The target is a thiol-disulfide oxidoreductase from Hyphomonadaceae.

Target sequence: MQKLKVLYNSVCPVCREGICAFERRTRQDGDKVAYVDVSRTPDAFRDMGVSLDDVRFKLHAITPEGELLRGWPAIARLWRVTPGFGWLAIVGDAPGVNLISAGLYDVTARLLLVWNRLNKRW

Starting minibinder sequence: NEKKERKEKIWKKQFKKFIKQLEDMGEEVEKSGGSPGKMLFAYIQATHRAVHMIALYMLLEASD

Backbone model:
Amino acid sequence: MQKLKVLYNSVCPVCREGICAFERRTRQDGDKVAYVDVSRTPDAFRDMGVSLDDVRFKLHAITPEGELLRGWPAIARLWRVTPGFGWLAIVGDAPGVNLISAGLYDVTARLLLVWNRLNKRW
Amino acid sequence: NEKKERKEKIWKKQFKKFIKQLEDMGEEVEKSGGSPGKMLFAYIQATHRAVHMIALYMLLEASD
């Protein structure tokens, strides 16, 4: 069975700690997710159109079927396989609500990206 | 770098607390049988707390 691949940037403390929390929980429940730190392997997914800058902005994921997810859809997919967090994906993906989820995620991701750049983390 | 390590330790502690709060919210939703109203209220609370965690990160980074 192919794993869900979650592409993240460990240089950002928010992203790193979030992934750390979910990685522990998914490992304990079937180990269905492979976490890839793109800051250490920046060229690993360029052939799929995923650069380090893309992942610096927002989370990406590749489904077991090979579908590329960016931003909120990636987060929701991860939460659906994380014990105790599926309810967030269910509510956040509801019709109408999913637009709010994606918008809120993109705004906070942009603010965090700008903040990290101002602090010269990369 | 001692300041950065102390700030990161503080943020990590608060982040663990945040994750626990999300887990507790999920338990409350489950006890309600998945009531749509309670799920939506918990979702609103979760998003507010997530934004608060981002703000806390920024405040710790800016502080001496």

All structures and binding outcomes here are predictions from computer models, not measurements.

## Variant 1: p.Lys20Gln

Lys20, on the binder's first helix, has no lasting contact with the target. Would the p.Lys20Gln variant be predicted to bind less well than the parent sequence, the best design so far?

Result: No, about as well. Gln20 also stays clear of the target, which probably explains why removing the charge matters little. The starting design remains the parent sequence.

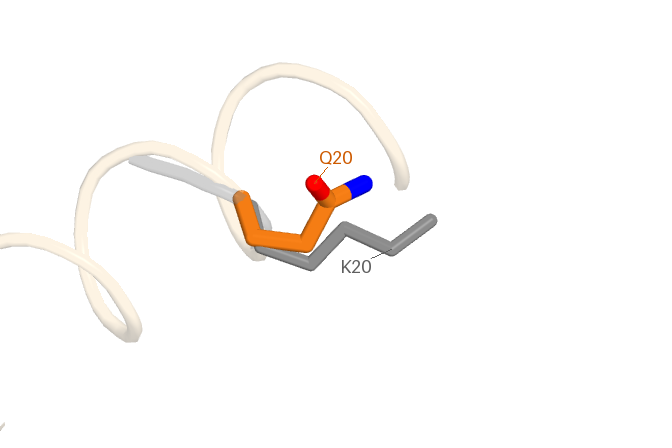
The binder's p.Lys20Gln substitution, with the old side chain gray and the new one orange; target residues, blue in close-ups, are too distant to appear here. Throughout, dashed lines are the polar contacts of just the one model drawn; some don't hold up in repeat predictions, and the text doesn't count them.

## Variant 2: p.Lys12Arg

Binder Lys12, in the first helix, lies against target Glu17 and forms a salt bridge with it. Would p.Lys12Arg tighten or loosen the modelled grip on the target?

Result: Neither, likely. Arginine preserves both interactions, although it sits near the target's positively charged Arg16. Either basic side chain seems to serve, and Lys12 stays.

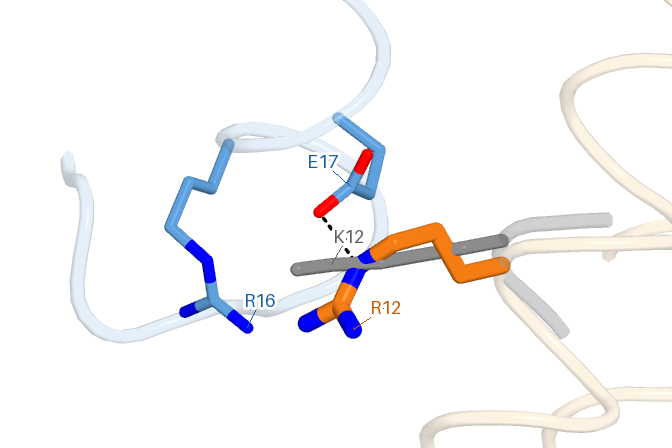
The p.Lys12Arg substitution beside target Arg16 and Glu17.

## Variant 3: p.Ile19Leu

Further along that helix, binder Ile19 rests on target Ala21 and Phe22. Is p.Ile19Leu expected to increase the binder's affinity?

Result: No; no change is expected. Leucine meets target Phe85 instead, and binder Leu22 gains a backbone hydrogen bond to target Trp87. Exchanging one hydrophobic contact for another looks like an even trade, and the substitution is dropped.

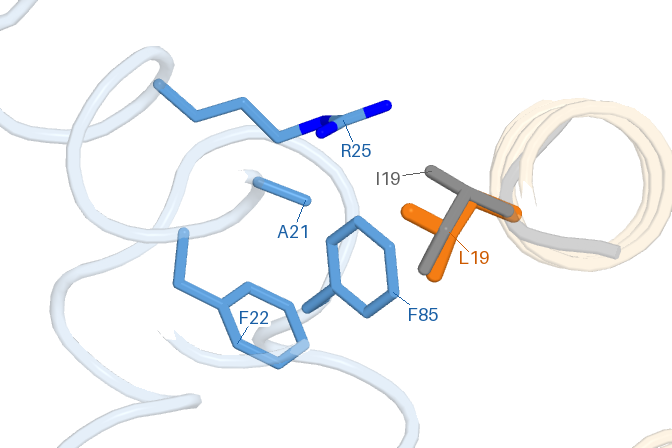
The p.Ile19Leu substitution with target Ala21, Phe22, Arg25 and Phe85.

## Variant 4: Positions 25, 46, 58 and 62

Binder Met25, in the first helix, touches target Trp87. In the second helix, Ala46 grazes target Trp87 and Leu88, Met58 meets target Leu111 and Trp115, and Ala62 also touches Trp115. Can a variant combining p.Met25Tyr, p.Ala46Val, p.Met58Tyr and p.Ala62Pro out-bind the parent sequence in the predictions?

Result: No, it falls far short and is discarded. The model cannot place this binder reliably, so its contacts are unknown. Proline may disturb the end of the helix, and the larger side chains may crowd the interface, but their effects cannot be separated.

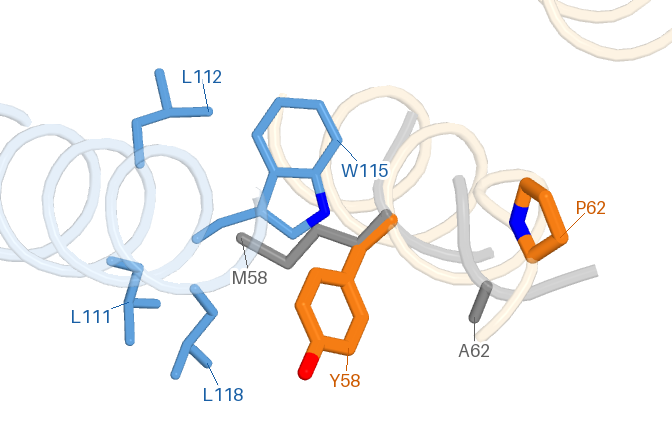
The p.Met58Tyr and p.Ala62Pro substitutions with target Leu111, Leu112, Trp115 and Leu118.

## Variant 5: p.Lys31Glu

Binder Lys31, late in the first helix, has no consistent partner on the target. Would the charge-reversing p.Lys31Glu variant be expected to bind less well than the parent sequence?

Result: No, about as well. Glutamate finds no partner either, suggesting that charge here has little bearing on the interface. Lys31 is retained.

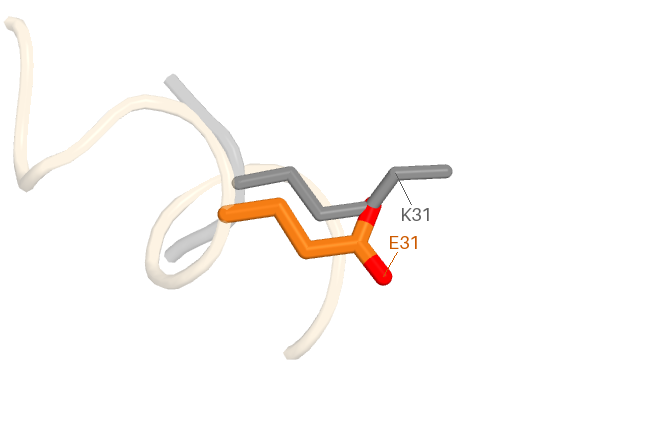
The p.Lys31Glu substitution, with no target residue near enough to draw.

## Variant 6: Positions 8, 43, 54 and 57

Binder Glu8, in the first helix, forms a salt bridge with target Arg16. In the second helix, Tyr43 lies on target Val91, Gly92 and Val97 and hydrogen-bonds to Ser101, while binder Ile54 touches target Val14. Binder Tyr57 nestles among target Pro13, Val14, Leu112 and Trp115, hydrogen-bonding to Asn116 and Arg121. Would p.Glu8Asn, p.Tyr43Ala, p.Ile54Trp and p.Tyr57Val together tighten or loosen the predicted grip?

Result: Loosen it, so the parent sequence stands. No dependable bound structure emerges. Losing both tyrosines is a plausible cause, since each offers a ring for packing and a hydroxyl for hydrogen bonding, though the other substitutions may contribute.

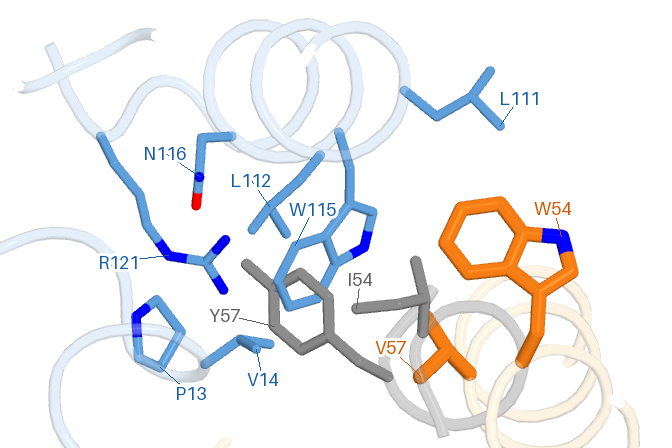
The p.Tyr57Val and p.Ile54Trp substitutions among target residues including Pro13, Val14, Leu112, Trp115, Asn116 and Arg121.

## Variant 7: p.Leu40Tyr

Leu40, early in the binder's second helix, only brushes target Val91. Is p.Leu40Tyr expected to increase affinity?

Result: No; it is expected to stay about the same. Tyrosine makes fuller contact with Val91, but binder Met39 loses touch with target Trp87. The gain and loss may cancel, and Leu40 stays.

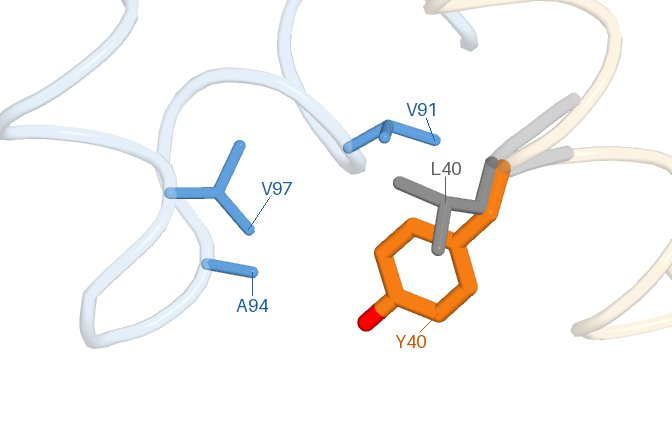
The p.Leu40Tyr substitution near target Val91, Ala94 and Val97.

## Variant 8: p.Met58Trp

Binder Met58 sits against Leu111 and Trp115 on a target helix. Can the p.Met58Trp variant out-bind the parent sequence in the model?

Result: No, it falls short, and Met58 is kept. The bound arrangement becomes uncertain, leaving no contacts to interpret. A flexible methionine may fit a space that the large, rigid tryptophan ring cannot.

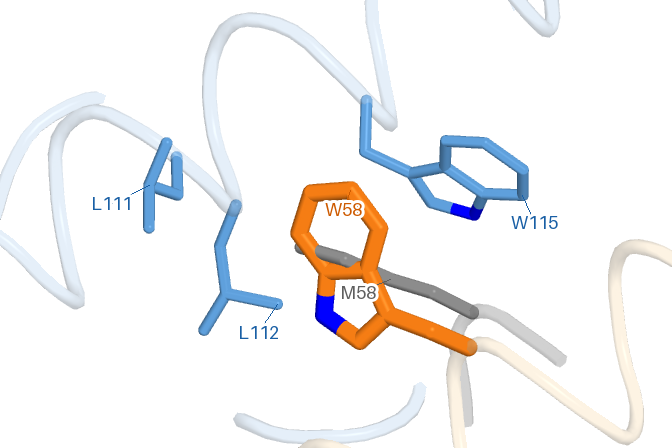
The p.Met58Trp substitution with target Leu111, Leu112 and Trp115.

## Variant 9: p.Leu22Lys

Leu22, in the binder's first helix, leans on Phe85 in a target loop. Would the p.Leu22Lys variant be predicted to bind less well than the parent sequence?

Result: Yes, far less well, and it is set aside. The model finds no convincing way to dock it. Lysine probably brings a charge onto a hydrophobic patch, where it would have to shed water with little in return.

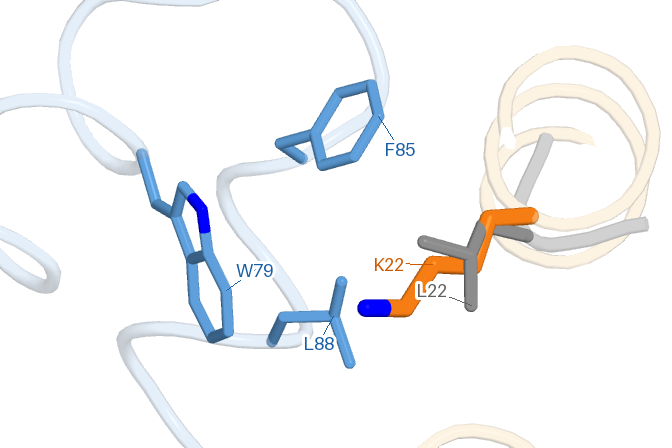
The p.Leu22Lys substitution with target Trp79, Phe85 and Leu88.

## Variant 10: p.Glu61Val

Near the end of the second helix, binder Glu61 touches target Trp115 and forms a salt bridge with Arg121. Would p.Glu61Val tighten or loosen the computed grip?

Result: Neither, likely. Valine gives up the salt bridge but contacts target Trp115, Asn119 and Arg121. Binder Ile54 gains contact with target Thr108 and Leu112, while binder Tyr57 loses its Trp115 contact and its hydrogen bond to Arg121. Added packing may offset the losses. Glu61 stays.

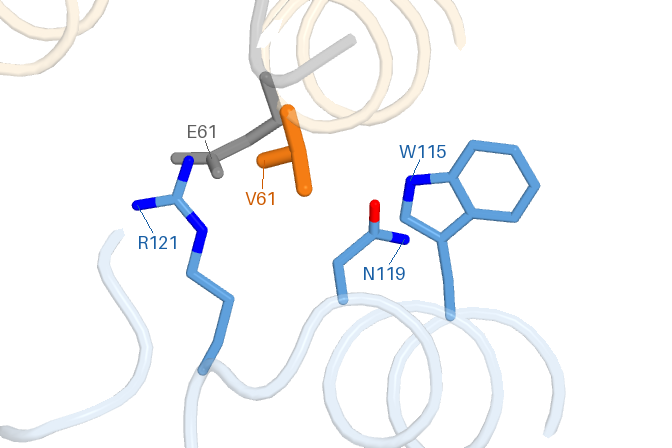
The p.Glu61Val substitution beside target Trp115, Asn119 and Arg121.

## Variant 11: p.Met25Ile

Binder Met25 rests against target Trp87. Is p.Met25Ile expected to increase the binder's affinity for the target?

Result: Yes, an increase is expected, and this becomes the parent sequence. Isoleucine still touches Trp87. Elsewhere, binder Trp11 gains a hydrogen bond to the backbone of target Pro13, and binder Ile54 reaches target Thr108 and Leu112. Binder Ile19 and Thr47 ease away from target Phe22 and Leu104, respectively. The stiffer, branched side chain may shift how the binder sits, but its own contact does not explain the gain.

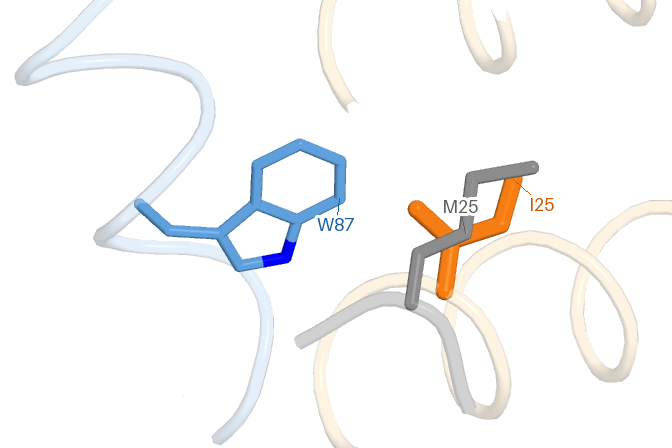
The p.Met25Ile substitution next to target Trp87.

## Variant 12: Positions 15, 42, 47 and 58

Binder Phe15, in the first helix, covers target Glu17 and Gly18. In the second helix, Ala42 touches target Trp87, Thr47 skims target Leu104, and Met58 meets target Leu111 and Trp115. Can a variant with p.Phe15Lys, p.Ala42Phe, p.Thr47Trp and p.Met58Ser beat the parent sequence's predicted binding?

Result: No, it falls far short and is dropped. Without a trustworthy structure, the cause is open. It may be lost hydrophobic packing at positions 15 and 58, added bulk at 42 and 47, or both.

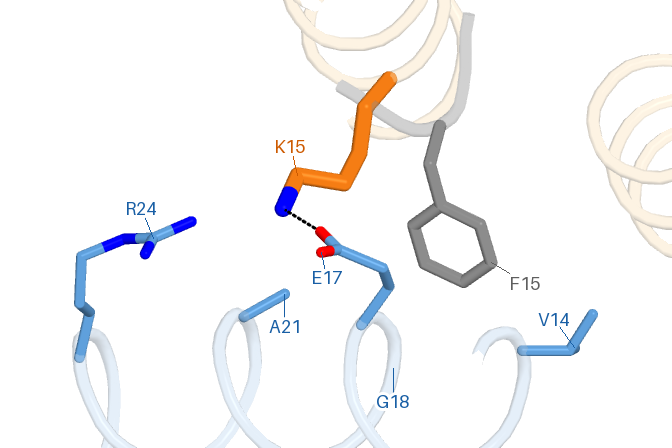
The p.Phe15Lys substitution with target Val14, Glu17, Gly18, Ala21 and Arg24.

## Variant 13: p.Glu61Asp

In the current parent sequence, binder Glu61 touches target Trp115 but makes no salt bridge. Would the p.Glu61Asp variant be predicted to bind less well?

Result: No, it is predicted to bind better, and it becomes the parent sequence. Aspartate stays against Trp115, adds a hydrogen bond to it and forms a salt bridge with target Arg121. Binder Thr47 also regains target Leu104, while binder Ile54 loses target Thr108. Being one carbon shorter, aspartate probably holds its carboxylate where both Trp115 and Arg121 can engage it.

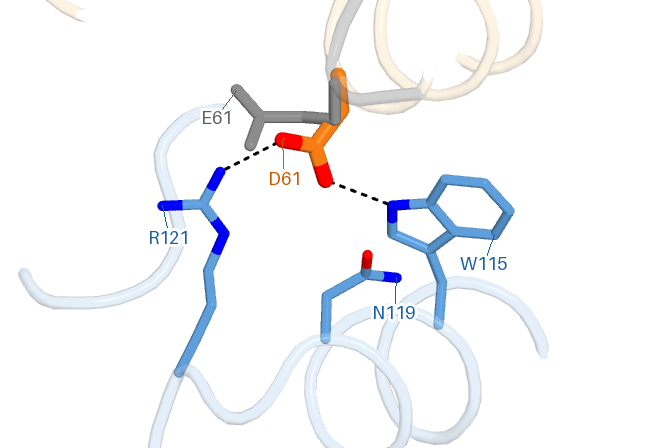
The p.Glu61Asp substitution with target Trp115, Asn119 and Arg121.

## Variant 14: p.Lys20Gln revisited

With Ile25 and Asp61 in place, binder Lys20 still lacks a regular target contact. Would p.Lys20Gln now tighten or loosen the modelled grip?

Result: Neither, likely. Glutamine again stays out of the interface, which would account for the tie. The parent sequence is unchanged.

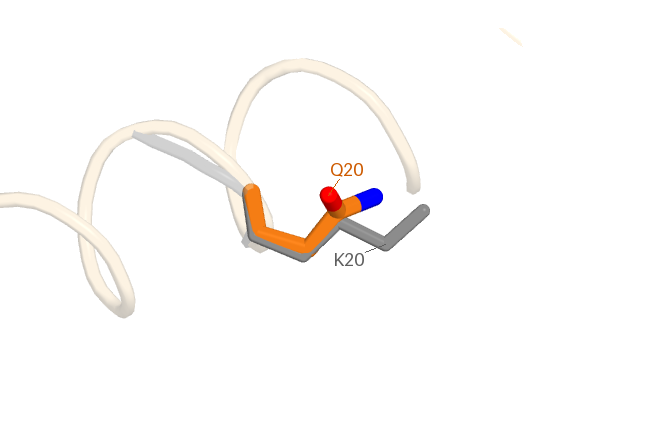
The p.Lys20Gln substitution, with no target residue within drawing distance.

## Variant 15: Positions 22, 25, 54 and 58

Binder Leu22 and Ile25 touch target Phe85 and Trp87, respectively. Binder Ile54 meets target Val14 and Leu112, and binder Met58 lies against target Leu111, Leu112 and Trp115. Are p.Leu22Met, p.Ile25Met, p.Ile54Leu and p.Met58Phe together expected to increase affinity?

Result: No; a large decrease is expected, and none is kept. The new side chains retain the same partners, except that Leu54 loses Val14. Binder Trp11 loses its packing and hydrogen bond with target Pro13, and binder Thr47 leaves target Leu104, although binder Lys12 regains a salt bridge to target Glu17.

All four positions remain hydrophobic, which suggests that shape matters too. Undoing the earlier gain at position 25 may contribute, but no single substitution can be blamed.

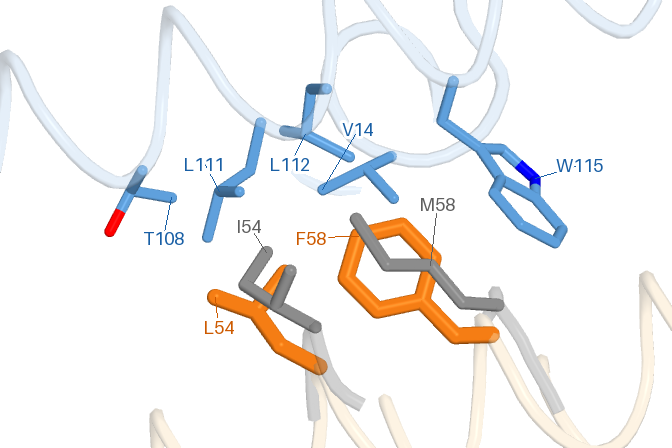
The p.Met58Phe and p.Ile54Leu substitutions with target Val14, Thr108, Leu111, Leu112 and Trp115.

## Variant 16: Positions 19, 41, 59 and 64

Binder Ile19 now touches target Ala21, Phe22 and Phe85. The binder's Phe41 and Leu59, in the second helix, and its terminal Asp64 make no persistent target contact. Can a variant with p.Ile19Met, p.Phe41Glu, p.Leu59Lys and p.Asp64Asn out-bind the parent sequence in the predictions?

Result: Yes, it can, and all four are carried forward. Met19 keeps isoleucine's partners and also reaches target Arg25, while the other new residues remain off the interface. Binder Trp11 and Thr47 lose their packing against target Pro13 and Leu104, respectively. Methionine's reach may help, as may charges at apparently exposed positions, but the credit cannot be divided.

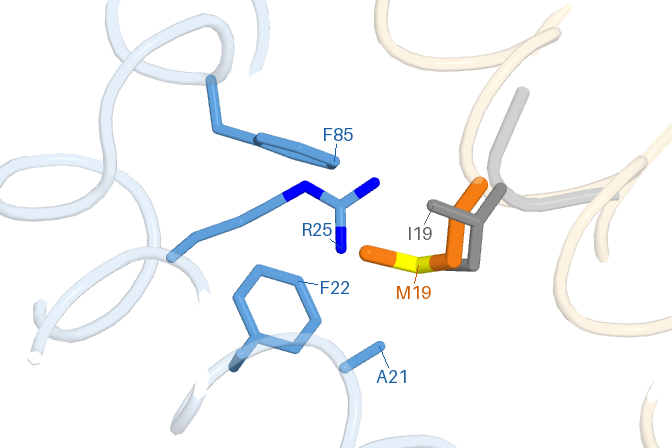
The p.Ile19Met substitution with target Ala21, Phe22, Arg25 and Phe85.

## Variant 17: Positions 8, 12, 23 and 29

Along the binder's first helix, Glu8 pairs with target Arg16, Lys12 touches target Glu17, Glu23 pairs with target Arg25 while resting on Phe85, and Val29 meets target Trp87. Would a variant with p.Glu8Ala, p.Lys12Glu, p.Glu23Gln and p.Val29Lys be predicted to bind less well than the parent sequence?

Result: Yes, less well, so it is not adopted. Ala8 loses contact, Glu12 puts a negative charge beside target Glu17, Gln23 trades its salt bridge for a hydrogen bond, and Lys29 only grazes target Trp87. Other contacts around Trp87 rearrange as well. Poorer charge matching is a likely cause, though no substitution is isolated.

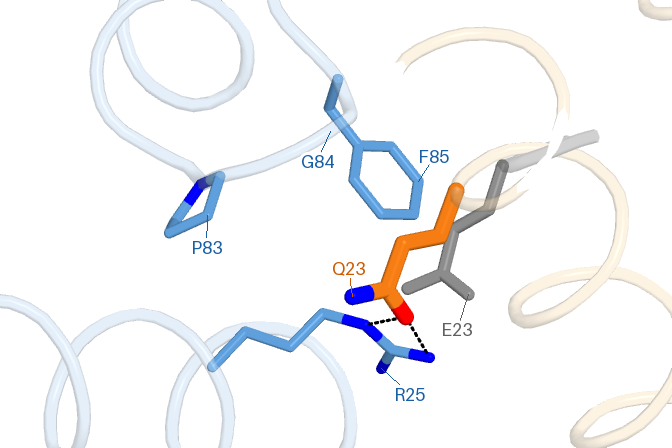
The p.Glu23Gln substitution with target Arg25, Pro83, Gly84 and Phe85.

## The final design

Variant 16 is the best overall and is predicted to bind far better than the starting design. It carries p.Ile19Met, p.Met25Ile, p.Phe41Glu, p.Leu59Lys, p.Glu61Asp and p.Asp64Asn.

Final sequence: NEKKERKEKIWKKQFKKFMKQLEDIGEEVEKSGGSPGKMLEAYIQATHRAVHMIALYMKLDASN

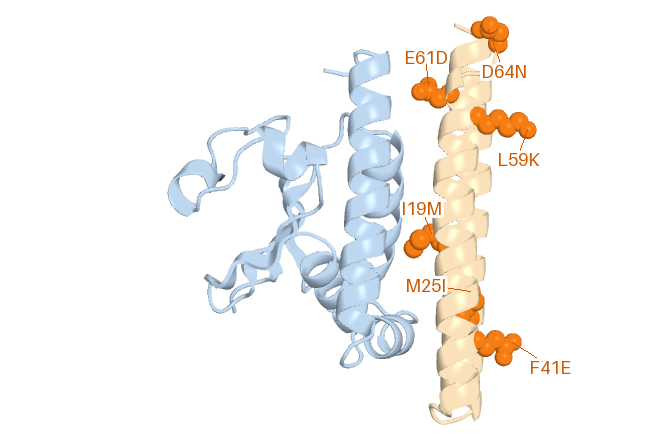
The final complex, with the target pale blue, the binder pale orange and side chains that differ from the start shown as orange spheres.

## What this target wants from a binder

On the binder's first helix, the predictions favor hydrophobic side chains facing target Phe85, Trp87 and Leu88. That means leucine at 22, isoleucine over methionine at 25 (despite no firm contact in the final model), and perhaps methionine at 19. Binder Trp11 and Phe15 lay their rings along the target helix spanning Pro13 to Gly18, while glutamates at 8 and 23 match target Arg16 and Arg25.

On the second helix, they favor a flexible methionine at 58 against target Leu111 and Trp115, and a short acid at 61 for target Trp115 and Arg121. Binder Tyr43 and Tyr57 combine packing with hydrogen bonds, and Ile54 covers target Val14, although none of these is tested alone.

The predictions argue most directly against lysine at 22 and tryptophan at 58. Combined variants also caution against removing the tyrosines, upsetting the charge pairs or treating hydrophobic residues as interchangeable. Positions 20 and 31 tolerate the polar substitutions tried, with no predicted gain.